Designing a minibinder against a Streptomyces GYD domain-containing protein

The target is a GYD domain-containing protein from Streptomyces, and the sequence shown may be just one domain of it.

Target sequence: MRMLLKVQMDTQMSNEAIRQGTLEETLGKAMSAIRPEAAYFTTENGCRTAYVFFDLAESADMPKTAEPFFLELGAKVSYTPVMNREDLAKGLGAMETAG

Starting binder sequence: SILFFDASDGEEGVRRAEREAEEVRRQGEEARYNLAADLLFAAAIFSVSGDEESAERLRRLAREIVSS

Predicted structure:
């Protein structure tokens, strides 16, 4: 299932991880679990924010995609199912003969 | 600015990051740390995609901009 992971990192914890050189390892663990197709980085409400698009094969995989962010970066994390153009076309065709 | 990366961006992604780094050097510490976090995120994406060369370039860039 195509998923949007939104991550907002705690500023103080992520600053400290940058200073200590530990952020690389934390993100490496997270990206190994996620393996995203695309990502966007911005600042939202004054917080470092990542929008990460990936395939979630099953819900049992959710803890490993979020845990490095929660434990090591104090992050707020949310998941949203999404569609690209191909997914939408498939979904519309499957509803029907309107295809 | 929004910094976009995907696994296929390779050299073009790195060049965008280098341009952003030049811009943030004229800005305060907060802007440099924000970009450094983004670069380390992107480096992790390149690494799991098998592009360790691009990953290491972004890691080096992140270290440089927070050291200046």

All structures and outcomes here come from computer prediction, and none has been confirmed by experiment.

Design 1. With the starting binder as the reference, what happens with F4E in its first strand and A37L in its second helix?

Result: The pair is predicted to diminish binding. In the reference, binder Phe4 rests against target Tyr40, while binder Ala37 only grazes target Met9, Ile18, Leu23, Leu27 and Arg48. The variant has no reliable modelled position on the target, so its contacts cannot be read. Trading an aromatic ring for a charge may be costly, but either replacement could be responsible.

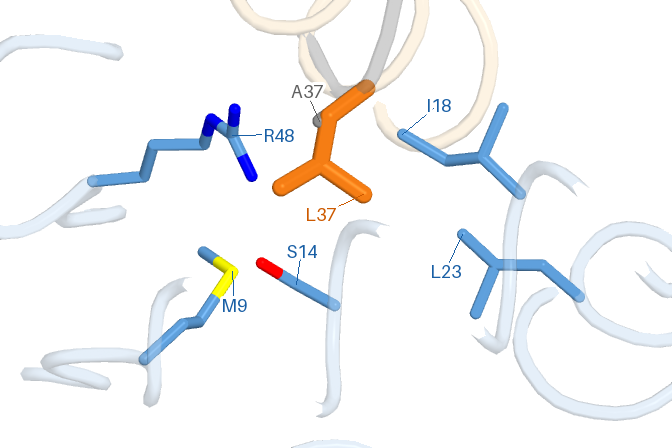
A37L is shown beside target Met9, Ser14, Ile18, Leu23 and Arg48, with the old side chain gray, the new one orange and the target's residues blue. Only one of the repeated predictions is pictured each time, with dashes for its possible hydrogen bonds; some don't hold up in repeat predictions, and the text doesn't count them.

Design 2. How does V48W, in the binder's second helix, affect the prediction?

Result: It comes out behind. Binder Val48 lies against target Met31, Ser32 and Arg35, and its backbone forms a hydrogen bond to Arg35. Tryptophan keeps Met31 and Arg35 and reaches Pro36, but loses Ser32 and the hydrogen bond. Binder Ala44 also parts from target Met31, suggesting that the large ring disturbs how the helix sits.

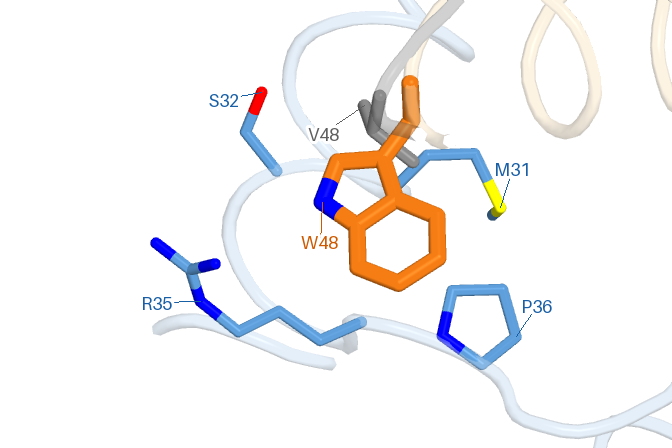
V48W is shown with target Met31, Ser32, Arg35 and Pro36.

Design 3. What about V48F at the same position?

Result: This design is far less likely to bind, by the model. Valine's contacts around target Met31 and Arg35 give way to a complex that cannot be placed with confidence. Both aromatic replacements suggest that a compact side chain suits this spot, though size alone cannot explain why phenylalanine fares worse than the larger tryptophan.

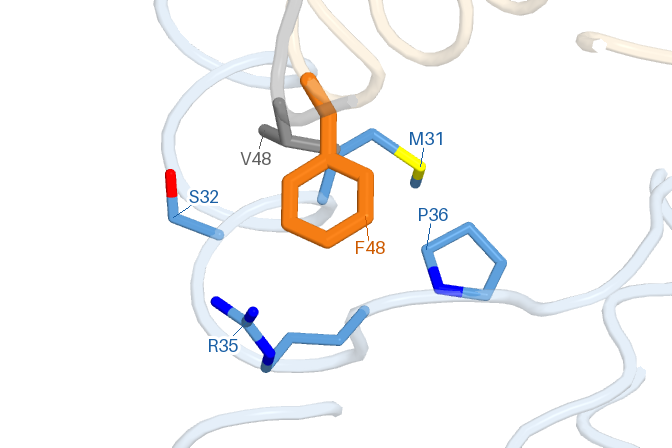
V48F is shown with target Met31, Ser32, Arg35 and Pro36.

Design 4. What follows from L40H and F41V, neighbors in the binder's second helix?

Result: Together they are computed to be unfavorable. Binder Leu40 touches target Leu23 and Glu24, whereas histidine keeps only Leu23. Binder Phe41 fills a hydrophobic pocket formed by target Leu27, Met31, Phe41, Ala50, Val52 and Phe69, of which valine reaches only Leu27 and Phe41. Binder Ala7 gains packing and a backbone hydrogen bond with target Glu37, but that apparently cannot offset the thinner contact along the helix.

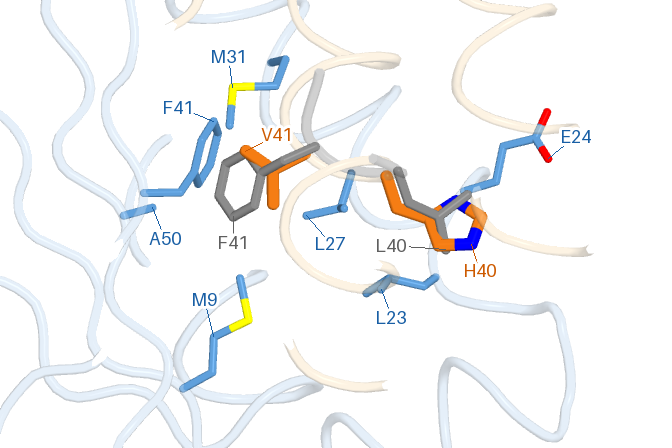
F41V and L40H are shown with target Met9, Leu23, Glu24, Leu27, Met31, Phe41 and Ala50.

Design 5. How does the binder fare with F41L alone?

Result: The replacement is predicted to diminish binding. Leucine holds on to target Leu27, Met31 and Phe41 but falls short of Ala50, Val52 and Phe69, which the phenylalanine ring reaches. Since leucine is also hydrophobic, the pocket probably needs size and shape as well as a nonpolar surface.

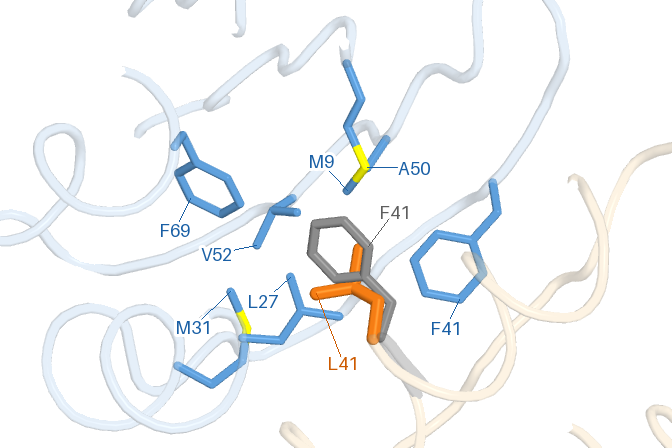
F41L is shown with target Met9, Leu27, Met31, Phe41, Ala50, Val52 and Phe69.

Design 6. What is the effect of A37Q in the binder's second helix with V66N in its third?

Result: The design falls far behind in the prediction. In the reference, binder Ala37 faces a mostly nonpolar patch and binder Val66 leans on target Ile18. The model finds no dependable arrangement for the variant. Both replacements bring polar amides to hydrophobic surroundings, a plausible penalty, but their shares cannot be separated.

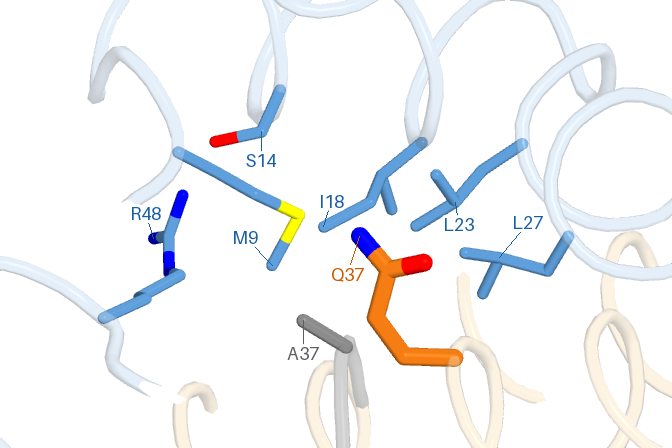
A37Q is shown near target Met9, Ser14, Ile18, Leu23, Leu27 and Arg48, with the variant laid onto the earlier design's pose.

Design 7. What do L3V in the binder's first strand and I45L in its second helix do?

Result: They make the binder less likely to bind, by the model. Binder Leu3 just brushes target Tyr40 and Phe41, and the valine in its place makes a backbone hydrogen bond with Phe41. Binder Ile45 contacts target Met31 and Pro36, while leucine retains only Pro36. Isoleucine's branching may fit better beside Met31, although I45L is not tested alone.

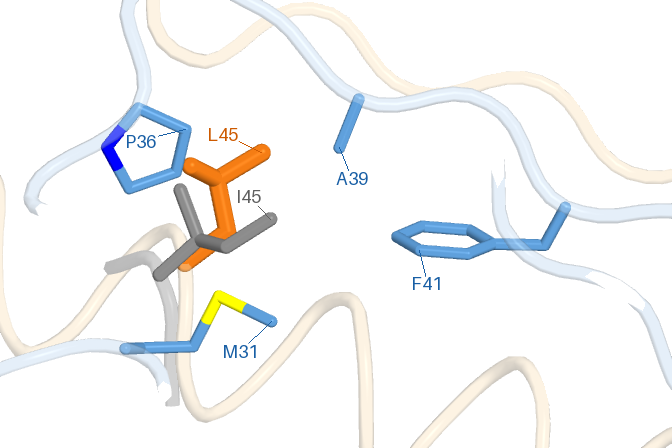
I45L is shown with target Met31, Pro36, Ala39 and Phe41.

Design 8. What happens when F4Y adds a hydroxyl to the ring in the binder's first strand?

Result: It is predicted to boost binding. Like phenylalanine, Tyr4 lies against target Tyr40, and it also touches target Ala38. Binder Ala7 gains a backbone hydrogen bond with target Glu37, and packing against target Arg48 shifts from binder Asn34 to binder Ala37. No hydrogen bond is seen for the hydroxyl itself, so the benefit may come from a better seating of the strand. This design becomes the reference, carrying F4Y forward.

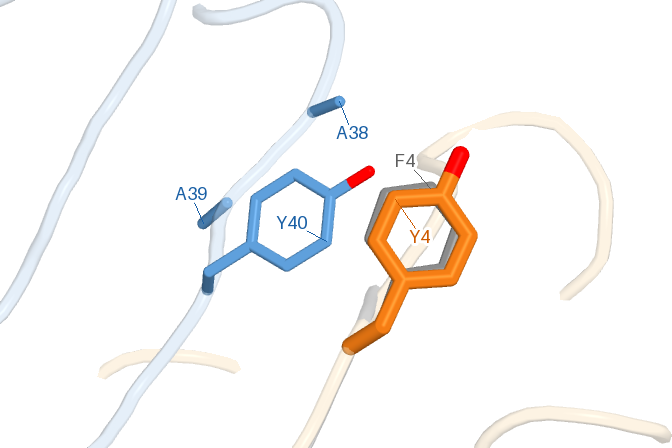
F4Y is shown with target Ala38, Ala39 and Tyr40.

Design 9. How do Y4N in the strand and Y33L in the second helix compare with this reference?

Result: The combination is computed to be strongly unfavorable. Asn4 has no lasting contact where tyrosine covered target Ala38 and Tyr40. Leu33 keeps target Asn15 and Ile18 but loses Arg19. The backbone hydrogen bonds from binder Leu3, Phe5 and Ala7 to target Phe41, Ala39 and Glu37, respectively, all disappear. A new salt bridge from binder Glu29 to target Arg19 and a contact between binder Phe41 and target Met9 do not compensate. Loss of strand pairing is a likely cause, though neither replacement is isolated.

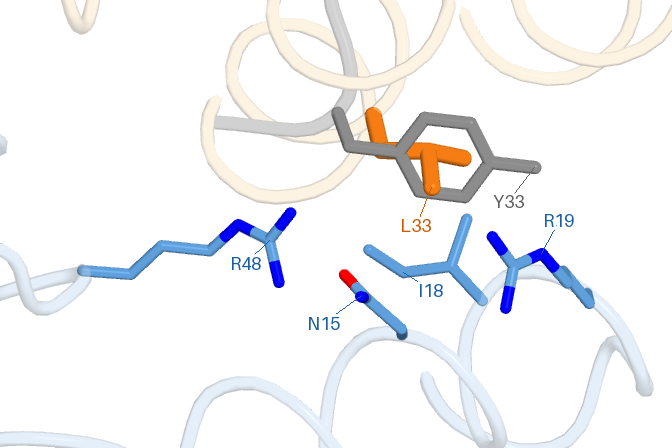
Y33L is shown with target Asn15, Ile18, Arg19 and Arg48.

Design 10. What does D38A, in the binder's second helix, change?

Result: It comes out behind in the prediction. Both aspartate and alanine touch target Phe41, so the local contact explains little. Elsewhere, binder Phe41 gains target Met9, but binder Ala7 loses its hydrogen bond with target Glu37 and binder Ala37 leaves target Arg48. Asp38 may help position the binder indirectly.

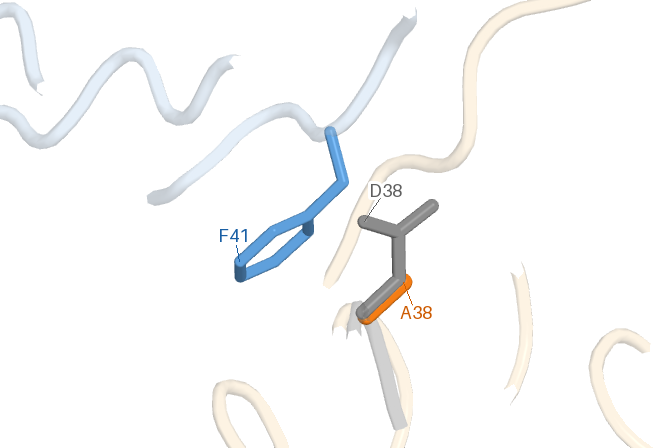
D38A is shown with target Phe41.

Design 11. What comes of A42F, one turn further along that helix?

Result: Predicted binding is greatly diminished. Binder Ala42 hardly meets target Phe41, and the new ring does settle against it. Binder Phe41 also gains target Met9, and binder Arg63 a salt bridge with target Glu24. However, binder Tyr4 loses target Ala38, Phe5 loses target Phe41, and Ala7 loses its hydrogen bond with target Glu37. The added bulk seems to crowd out the binder's own strand.

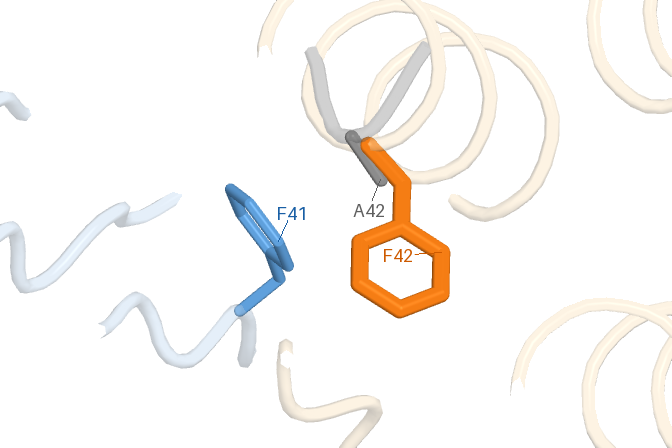
A42F is shown with target Phe41.

Design 12. How does the model respond to I2V in the binder's opening loop and R59F in its third helix?

Result: Predicted binding is essentially unchanged, and the reference stays. Valine touches target Tyr40 just as isoleucine does. Phe59 still lies against target Glu24 but cannot form arginine's salt bridge, and binder Leu40 loses contact with Glu24 as well. The salt bridge appears dispensable here, unless the two replacements offset each other.

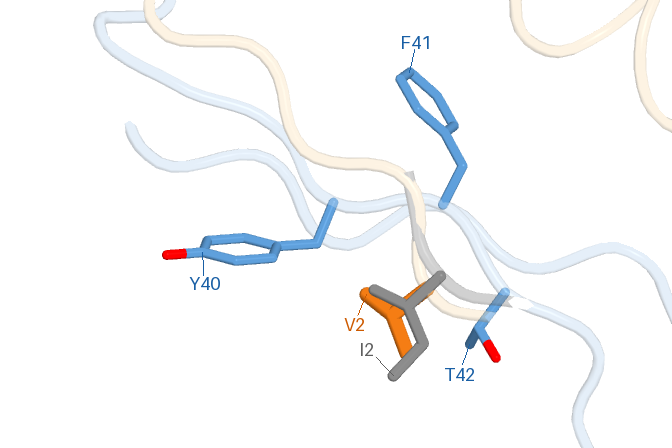
I2V is shown with target Tyr40, Phe41 and Thr42.

Design 13. What happens with N34D and A37F, both in the binder's second helix?

Result: The pair is predicted to boost binding greatly. Binder Asn34 forms a hydrogen bond with target Arg48, and the negatively charged aspartate turns this into a salt bridge. Binder Ala37 rests only on Arg48, whereas phenylalanine spreads across target Met9, Ser14, Ile18, Leu23, Arg48 and Leu73. Charge pairing and the filling of a largely nonpolar hollow could both contribute, and neither can be credited alone. This design becomes the reference, adding both replacements to F4Y.

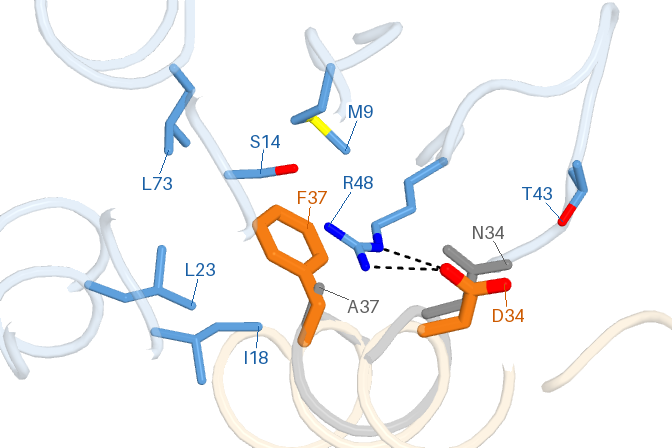
A37F and N34D are shown with target Met9, Ser14, Ile18, Leu23, Thr43, Arg48 and Leu73.

Design 14. Against this reference, what is the effect of E29R and D38A in the second helix?

Result: The design is less likely to bind, by the model. Binder position 29 makes no persistent target contact as either glutamate or arginine, and Ala38 still touches target Phe41 as aspartate does. Binder Leu40 loses target Glu24. These contacts offer little explanation, but the outcome agrees with that of D38A alone.

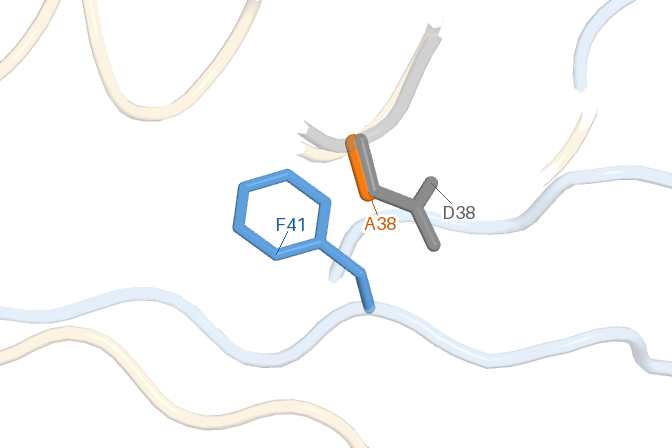
D38A, from the design that also carries E29R, is shown with target Phe41.

Design 15. And if D38A is paired with S67N, in the binder's third helix?

Result: This pairing comes out far behind in the prediction. Binder position 38 keeps its contact with target Phe41, and neither serine nor asparagine at 67 engages the target consistently. The contacts do not account for so large a drop.

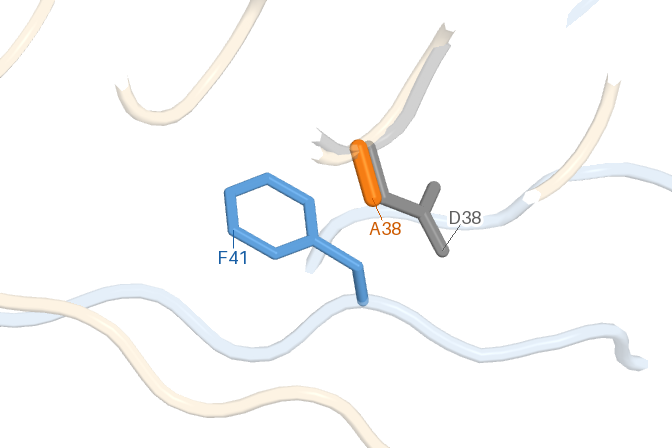
D38A, from the design that also carries S67N, is shown with target Phe41.

Design 16. What do Y33N and F41W do together in the binder's second helix?

Result: The design comes out about level in the prediction, so the reference is kept. Asn33 gives up tyrosine's contacts with target Asn15, Ile18 and Arg19. Trp41 keeps most of phenylalanine's pocket, dropping target Val52 and adding Val7 and Met9, while binder Phe37 loses target Leu73. The pocket appears to accept a larger aromatic ring. A gain there might mask a loss at 33, or both replacements might be nearly neutral.

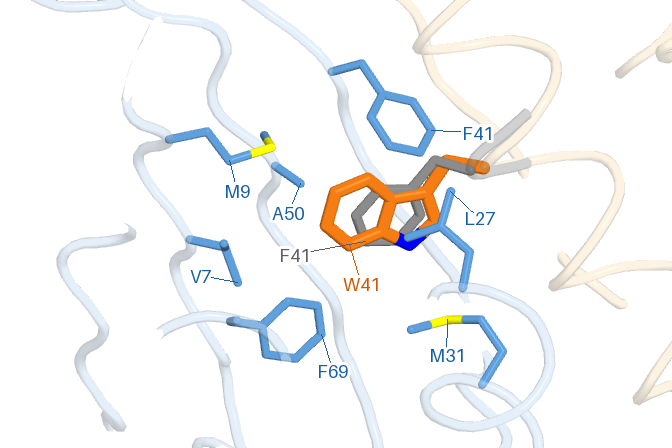
F41W is shown with target Val7, Met9, Leu27, Met31, Phe41, Ala50 and Phe69.

Design 17. How does E29R combine with F41L in that helix?

Result: The two are computed to be highly unfavorable. Binder Glu29 has no stable target contact, but arginine here brings a positive charge close to target Arg19. Leu41 again touches target Leu27, Met31 and Phe41 while missing Ala50, Val52 and Phe69. The underfilled pocket matches the result for F41L alone. Repulsion may add to the loss, although Arg29 shows no such approach in design 14.

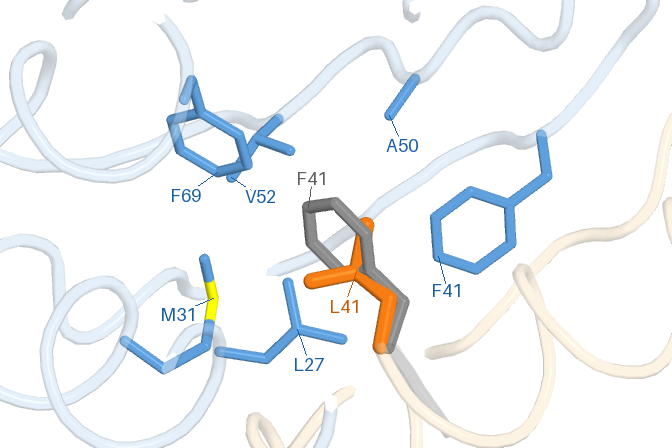
F41L is shown with target Leu27, Met31, Phe41, Ala50, Val52 and Phe69.

The best design overall is design 13, which carries F4Y, N34D and A37F. It comes out far ahead of the starting binder in the prediction, and its interface is modelled with confidence.

Final binder sequence: SILYFDASDGEEGVRRAEREAEEVRRQGEEARYDLAFDLLFAAAIFSVSGDEESAERLRRLAREIVSS

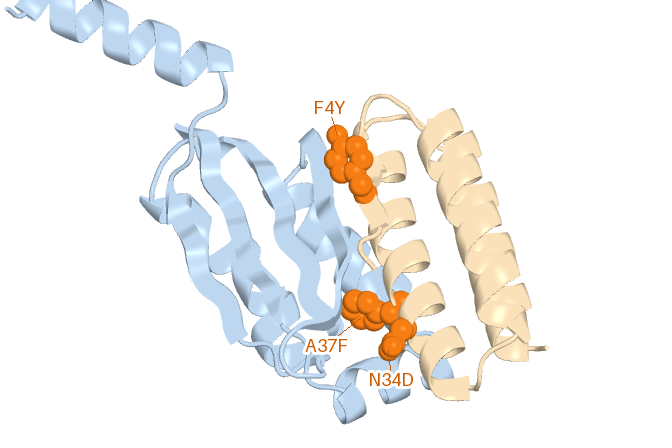
The whole final complex is shown with the target pale blue, the binder pale orange and the side chains that differ from the start as orange spheres.

What does this target want from a binder? The predictions favor a helix that fills its hydrophobic surface with aromatic rings. Binder position 41 suits phenylalanine, or possibly tryptophan, reaching as far as target Ala50 and Phe69. Phenylalanine at 37, among target Met9, Ile18, Leu23 and Leu73, is favored together with aspartate at 34, opposite target Arg48. Binder Leu40, Ala44, Ile45 and Val48 extend the nonpolar contact over target Leu23, Leu27, Met31 and Pro36.

The predictions also favor a binder strand that pairs its backbone with target Glu37, Ala39 and Phe41, with tyrosine at binder position 4 covering target Ala38 and Tyr40. Binder Asp38 is worth keeping, since every design that swaps it for alanine falls behind, though the reason is unclear.

The model argues against smaller aliphatic side chains at binder position 41 and aromatic bulk at 42 or 48. On the weaker evidence of paired replacements, it also disfavors glutamate or asparagine at 4, leucine or glutamine at 37, and arginine at 29.